A phenylalanine near the C-terminus of bacterial acetylglutamate kinase marked the site, a largely helical patch of leucines and alanines rimmed by charged residues. The binder was a 71-residue, three-helix miniprotein. All structures and effects described here came from computational prediction, and none was confirmed by experiment.

Target: MPTIDPESLSPAARVAALAEALPYVQRLAGQTLVVKYGGAAQVSPELSAAVTEDLVLLTAIGARVVLCHGGGPAVSEMGRRLGLESRFVDGLRVTDEETMRVAQQVQVGLISRDIVAALGRRGGRAVGLSGHDAGGWLRARPRQHRSQQTGEAVDLGRVGDIADVRPGILRGVLDAGMIPVVAPVAVDDDLRSLNVNADSVATAVAVALGAPRLIFLTDVDGIRGPDGDSRARLSAAELASWIDQGIVTGGMIPKARACLQAVDGGVRRVTVADGRVPHALLLELFTDRGVGTLVESA

Starting binder: MSREEIFRKLSDEEIEELFERLMFELIDALRLIEEAEEDGEDEEELEILEEQMEELIEALIDLIKVRRERQ

In silico complex, binder last:
Amino acid sequence: MPTIDPESLSPAARVAALAEALPYVQRLAGQTLVVKYGGAAQVSPELSAAVTEDLVLLTAIGARVVLCHGGGPAVSEMGRRLGLESRFVDGLRVTDEETMRVAQQVQVGLISRDIVAALGRRGGRAVGLSGHDAGGWLRARPRQHRSQQTGEAVDLGRVGDIADVRPGILRGVLDAGMIPVVAPVAVDDDLRSLNVNADSVATAVAVALGAPRLIFLTDVDGIRGPDGDSRARLSAAELASWIDQGIVTGGMIPKARACLQAVDGGVRRVTVADGRVPHALLLELFTDRGVGTLVESA
Amino acid sequence: MSREEIFRKLSDEEIEELFERLMFELIDALRLIEEAEEDGEDEEELEILEEQMEELIEALIDLIKVRRERQ
């Protein structure tokens, strides 16, 4: 038996605990939640175990969870082992057809399988997906890029920008009480693979599902304001202003823009959560302050 | 006897009642951890709360596995 026994509480304390906990559970039951899984949370064994436990628990209370994952470092490592040449423009990997095959094998054939199995060992049911499934549910177009050094157009190869999400397969998996696990592999109009940014996938999926919540598990403690401290809550208007004023800098800019894009697309609450905190998802969803920055429309 | 073996002896109704109680206890523990951090409580008290949280999560996962076996 667990060391904690609810029956050991006084009747008044039990009533108080139920009254305070019930709104959180009721709020999540039936709600769609999209989680972007990456960084330390994905690669650290302790943190990844905590995330998979959290996902199983959330699904068990009735949340409809979609998990979108990254895997760029693992793709890079496999490419090196296979002798593929690496070329980057403005930090973006040039992805020829052979590199795209490796990306697909690693993302769909390895990372996705490991996540699905980890959830299964904890009593969850998950289905790994790529953009190919259901006749091409995640569509992208080849990314048009200009070099920051030369101003010239650069062919990045099989790298795409998301063009369309057809969410029926996600709804079908969710309706079956399962967790869709989405690899960052989309398809063009000929159903040929395109590598896509995982944050962009999570954002586009959340918008297409009408999800009220999107959580990015990141390696930072939140979005930092003008005083240098992270804010627990931030309106989308404030965030847009912070970007314009240069308060949000560096690598946080793409994440902040993804938050704004999601809010503009109808997602009510978007969190940049500190994925270095064990059980960050539970803490974010079941406490007032959470473990990062909540960006909301109002 | 393992938690799963103990839980397998429970009726379906008892499993659902226990799941709800443990979930409420977990949410309460999470909120106490938040309060302890805001109040600057010492590290020993926070560690006790975090250990309690982890035990609740483990018990809930074991209970979910038993629930899954019955579906």

That phenylalanine, target F286, lay against I27 and L30 of the binder's second helix, while the third helix ran across target E53, V56 and L57. Each round mutated the parent sequence, meaning the best design so far, and was judged against it.

In the first round, E34G/K65R left predicted affinity essentially unchanged. Binder E34 had hydrogen-bonded to the backbone of target D288 and R289, but also sat near the D288 carboxylate, so glycine may have shed a repulsion along with those bonds. R65 rested on target R122 as the lysine had. The parent sequence stayed.

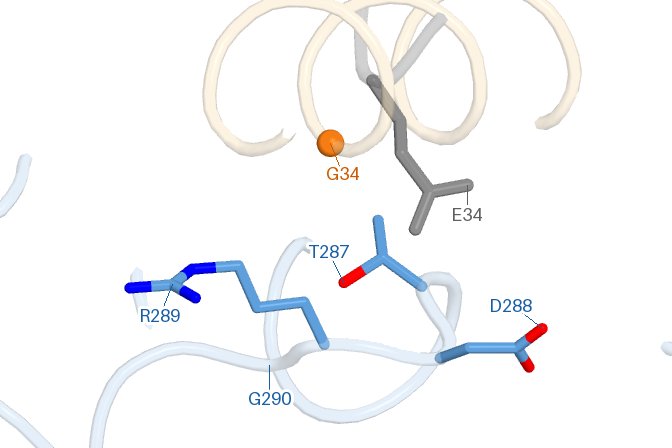
E34G beside target T287 to G290, with the old side chain gray, the new one orange and target residues blue. In every panel, a dashed line is a polar contact in that particular model; only those that persist from model to model count as bonds in the text.

E25L/E55N was predicted to destabilize the complex and was dropped. Leucine on the second helix packed against target I4 and P6, which the glutamate had only grazed, while binder position 55 made no steady contact either way. These contacts did not explain the loss.

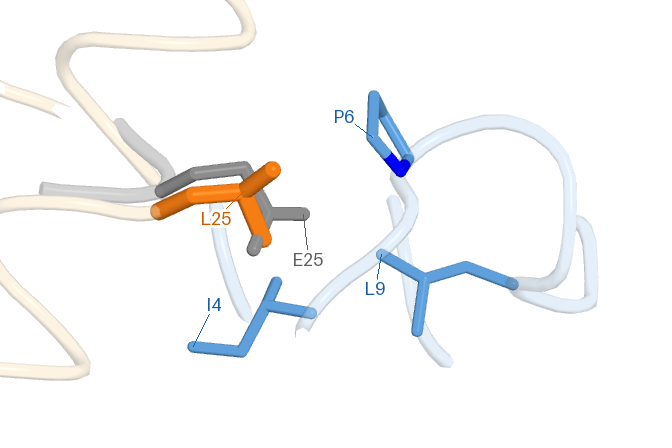
E25L with target I4, P6 and L9.

E38D/I57K/R68E gave a far poorer predicted binder, even though each new side chain formed a salt bridge: D38 with target R289, K57 with E53 and D54, and E68 with R125. Binder I57, however, had packed against target L57 and L282, and lysine lost the L57 contact. Putting a charge into that greasy spot plausibly cost more than the ion pairs returned.

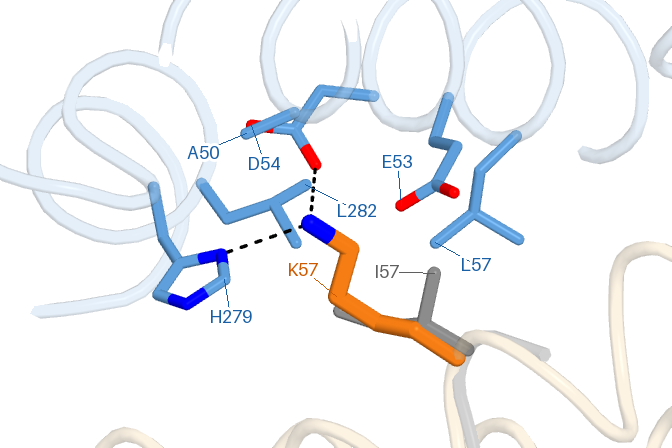
I57K among target E53, D54, L57, H279 and L282.

Q52K/I57L was expected to reduce affinity. On the third helix, lysine gave up the glutamine's contact with target I4. Leucine kept target H279 and L282 but no longer reached E53 or L57, suggesting that shape mattered here as well as hydrophobicity, though either mutation could have been responsible.

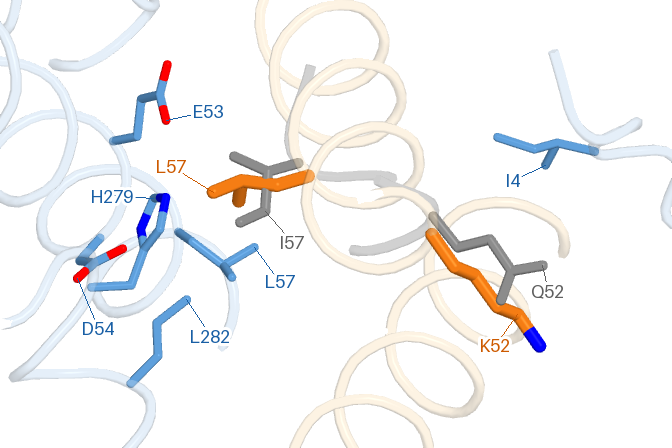
I57L and Q52K with target I4, E53, L57, H279 and L282.

L60V/I64V, also on the third helix, was predicted to weaken the complex. V60 still touched target L57, but V64 retained only V56 and G123, losing L57 and A60. Binder I61 also lost target L57, so shortening both side chains probably thinned the packing around that leucine.

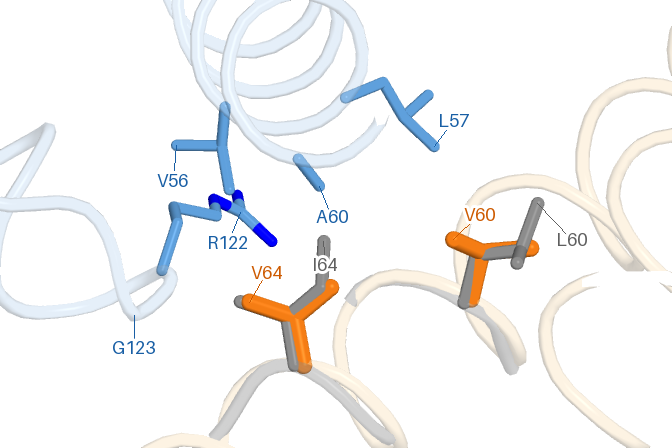
I64V and L60V facing target V56, L57, A60 and G123.

With E25Q/I57Q, predicted affinity fell sharply. Binder Q25 only brushed the target's N-terminal segment, much like the glutamate. Q57 hydrogen-bonded to target D54 and H279 but abandoned L57 and L282. As with lysine, polar bonds seemed a poor trade for nonpolar packing.

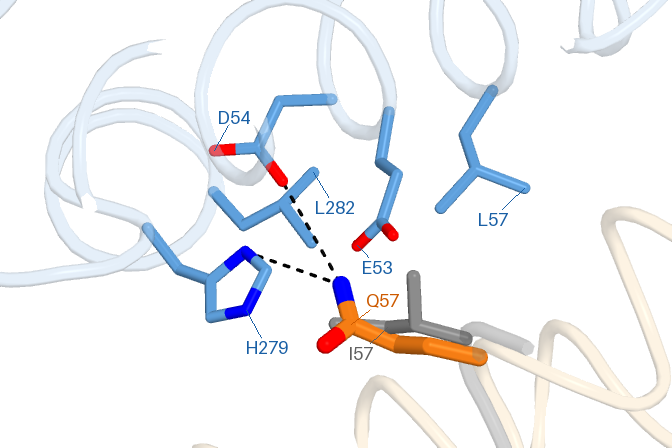
I57Q with target D54, L57, H279 and L282.

I6F/R31A/I57W was predicted to destabilize the complex severely. Binder position 6 stayed clear of the target, while alanine removed R31's hydrogen bond to target Y24 and salt bridge to D288. Tryptophan kept the isoleucine's partners, but the pose shifted and binder L30 came off target F286. The larger ring, the missing arginine or both could have been to blame.

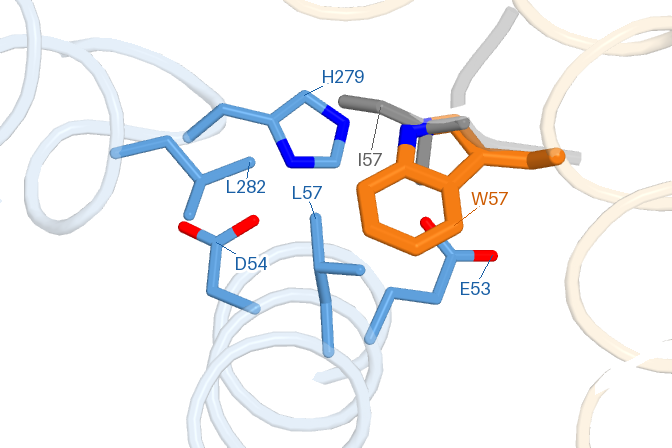
I57W against target E53, L57, H279 and L282.

E4M/I64V produced a better predicted binder and became the parent sequence. Position 4, on the first helix, made no steady target contact before or after, and V64 again lost target L57 and A60. Elsewhere, binder M23 gained target F286 and E34 packed on R289, so the benefit may have been indirect. Valine was evidently acceptable at 64, which cast suspicion on L60V, or the pairing, in the earlier loss.

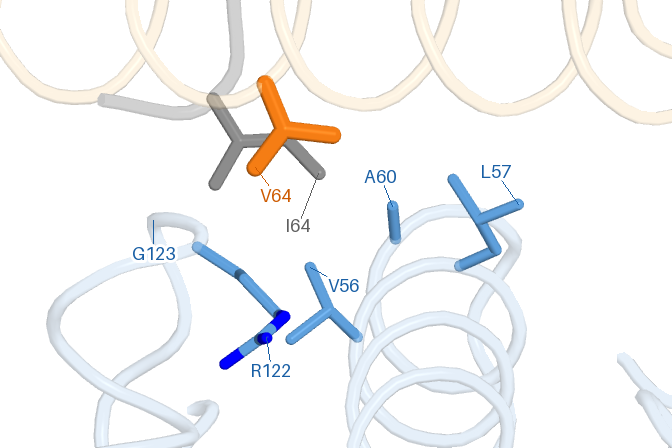
I64V near target V56, L57, A60 and G123.

A59M/K65R had no clear effect on the complex's predicted stability and was not kept. Methionine on the third helix only just reached target I4, where alanine had made no steady contact, and arginine again replaced lysine against target R122. Neither added much surface to the interface.

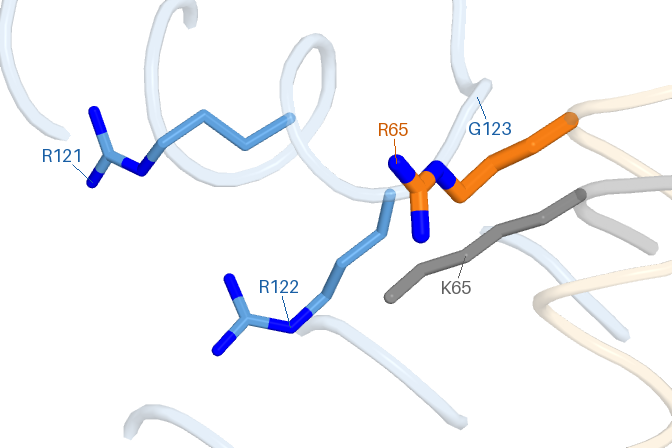
K65R beside target R121, R122 and G123.

For R21D/R68E, expected affinity was about level with the parent sequence, which was retained. Binder position 21, previously without a steady partner, gained a salt bridge to target R14 and contact with L9. E68 turned a like-charge encounter with target R125 into another salt bridge. Such peripheral pairs may gain little over their interactions with water. The result also made R68E a less likely cause of the large loss seen alongside I57K.

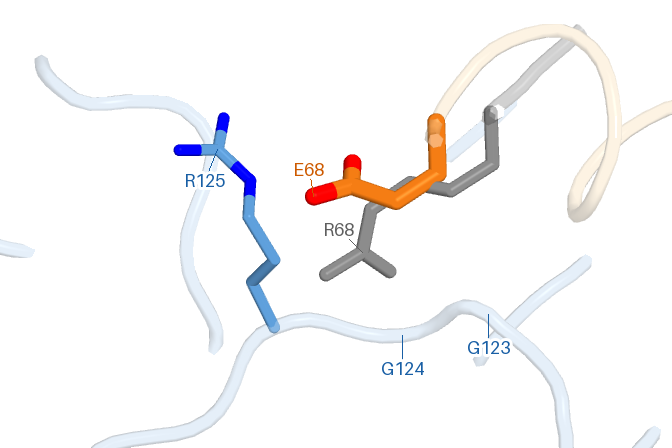
R68E with target G123, G124 and R125.

L10M/F19I made a poorer predicted binder. Position 10, in a binder loop, had no steady target contact in either form. On the second helix, F19 had packed against target A60 and I61, and isoleucine held neither, so the ring's reach was the likelier thing missed.

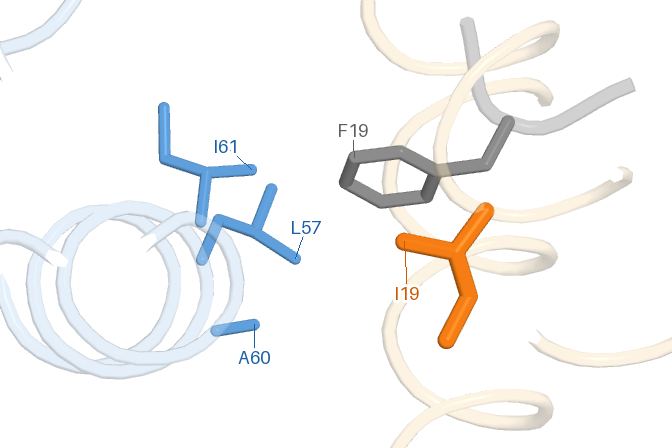
F19I opposite target L57, A60 and I61.

E17R/E20D/L30Q was expected to reduce affinity drastically, and the binder could no longer be placed with confidence. Its E17 and E20 had made no steady contacts, whereas L30 had nestled against target L282, L283 and F286. A polar amide in that hydrophobic cluster was the natural suspect, although there were no reliable new contacts to inspect.

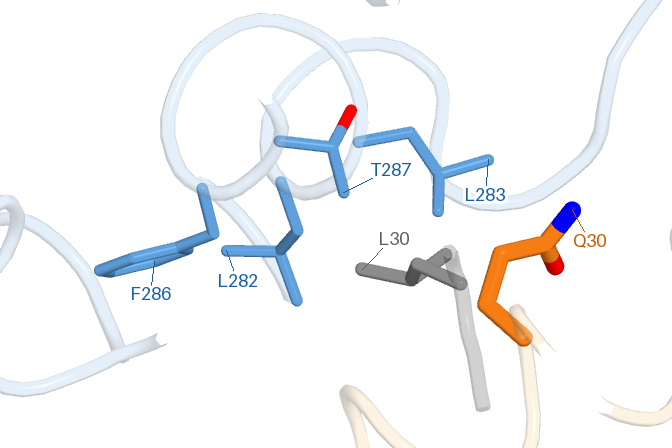
L30Q with target L282, L283, F286 and T287.

A59F/R67M was neither a better nor a poorer predicted binder, and was set aside. Phenylalanine found no steady partner, and methionine lost the arginine's faint touch on target A60. Hydrophobic side chains apparently offered little at these third-helix positions, where they did not engage the target.

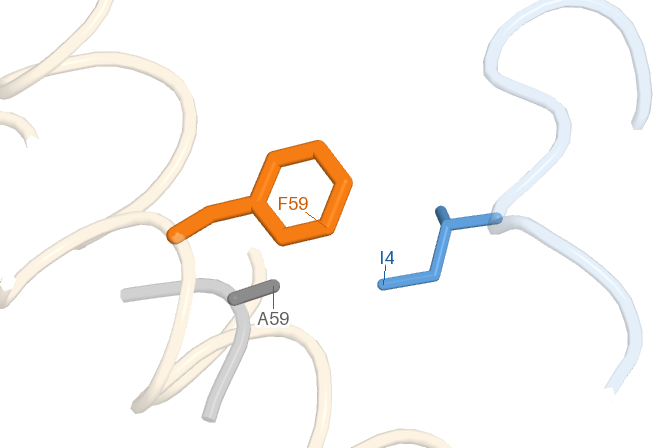
A59F and target I4.

F7Y/F24A/D28V was predicted to stabilize the complex and was carried forward. Y7, on the first helix, picked up target I4. On the second, F24 had rested on target A21, whereas alanine settled against A17 and L18, and V28 packed on target A17 and E20 where aspartate had made no steady contact. Binder E25 also gained target L9, and R31 gained E20. Removing a bulky ring and an acid near target E20 may have let the helices sit closer, but no mutation was isolated.

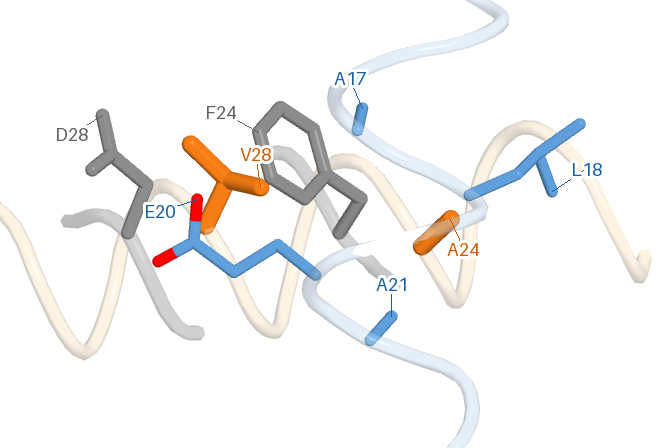
F24A and D28V against target A17, L18, E20 and A21.

F19W/L22W/V64W lowered expected affinity. W19 kept target A60 and I61, W22 exchanged the leucine's contact with target P6 for P2 and I4, and W64 added A60. Meanwhile binder I27 lost target Y24, and E34 lost its bond to the D288 backbone, hinting that the added bulk disturbed the seating of the second helix.

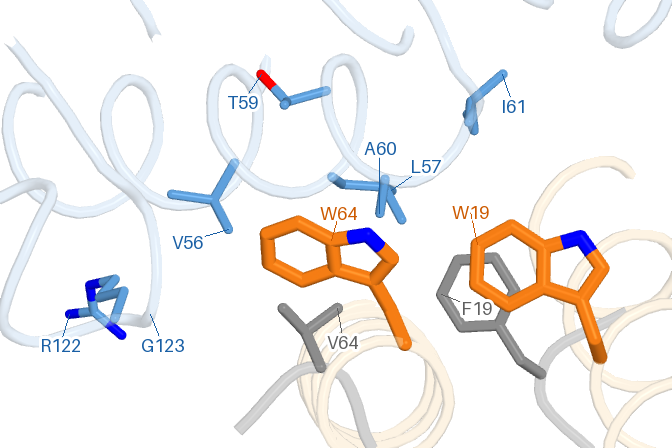
V64W and F19W with target V56, A60, I61 and G123.

The best predicted binder overall therefore carried E4M/F7Y/F24A/D28V/I64V, and its modelled interface was confident.

Final binder: MSRMEIYRKLSDEEIEELFERLMAELIVALRLIEEAEEDGEDEEELEILEEQMEELIEALIDLVKVRRERQ

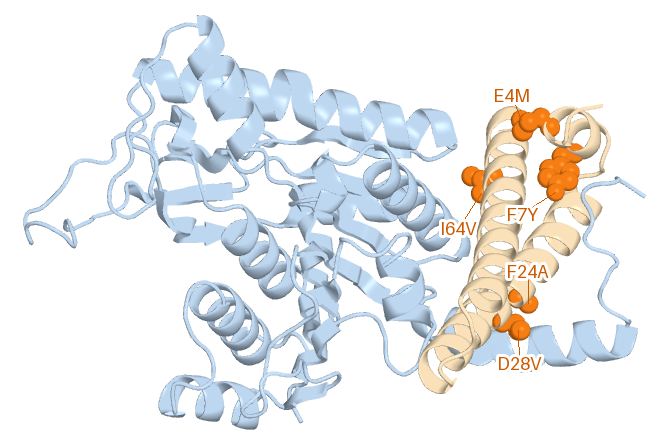
The final complex, with the target pale blue, the binder pale orange and the mutated side chains as orange spheres.

The predictions favored a well-fitted hydrophobic core, though mutations always came in groups and individual roles remain inferences. That meant leucine at binder position 30 against target L282, L283 and F286, flanked by binder M23 and I27, and isoleucine at 57 between target L57, H279 and L282. Phenylalanine at 19 suited target A60 and I61, while binder L60 and I61 covered target L57. Small nonpolar residues fitted at 24 and 28, facing the helix bearing target A17, and valine sufficed at 64. Binder R31, reaching target E20, Y24 and D288, looked worth keeping.

The predictions disfavored polar or charged residues at 30 and 57, and every design that introduced tryptophan fared worse. Extra salt bridges at the rim brought no clear gain and did not make up for lost packing in the core.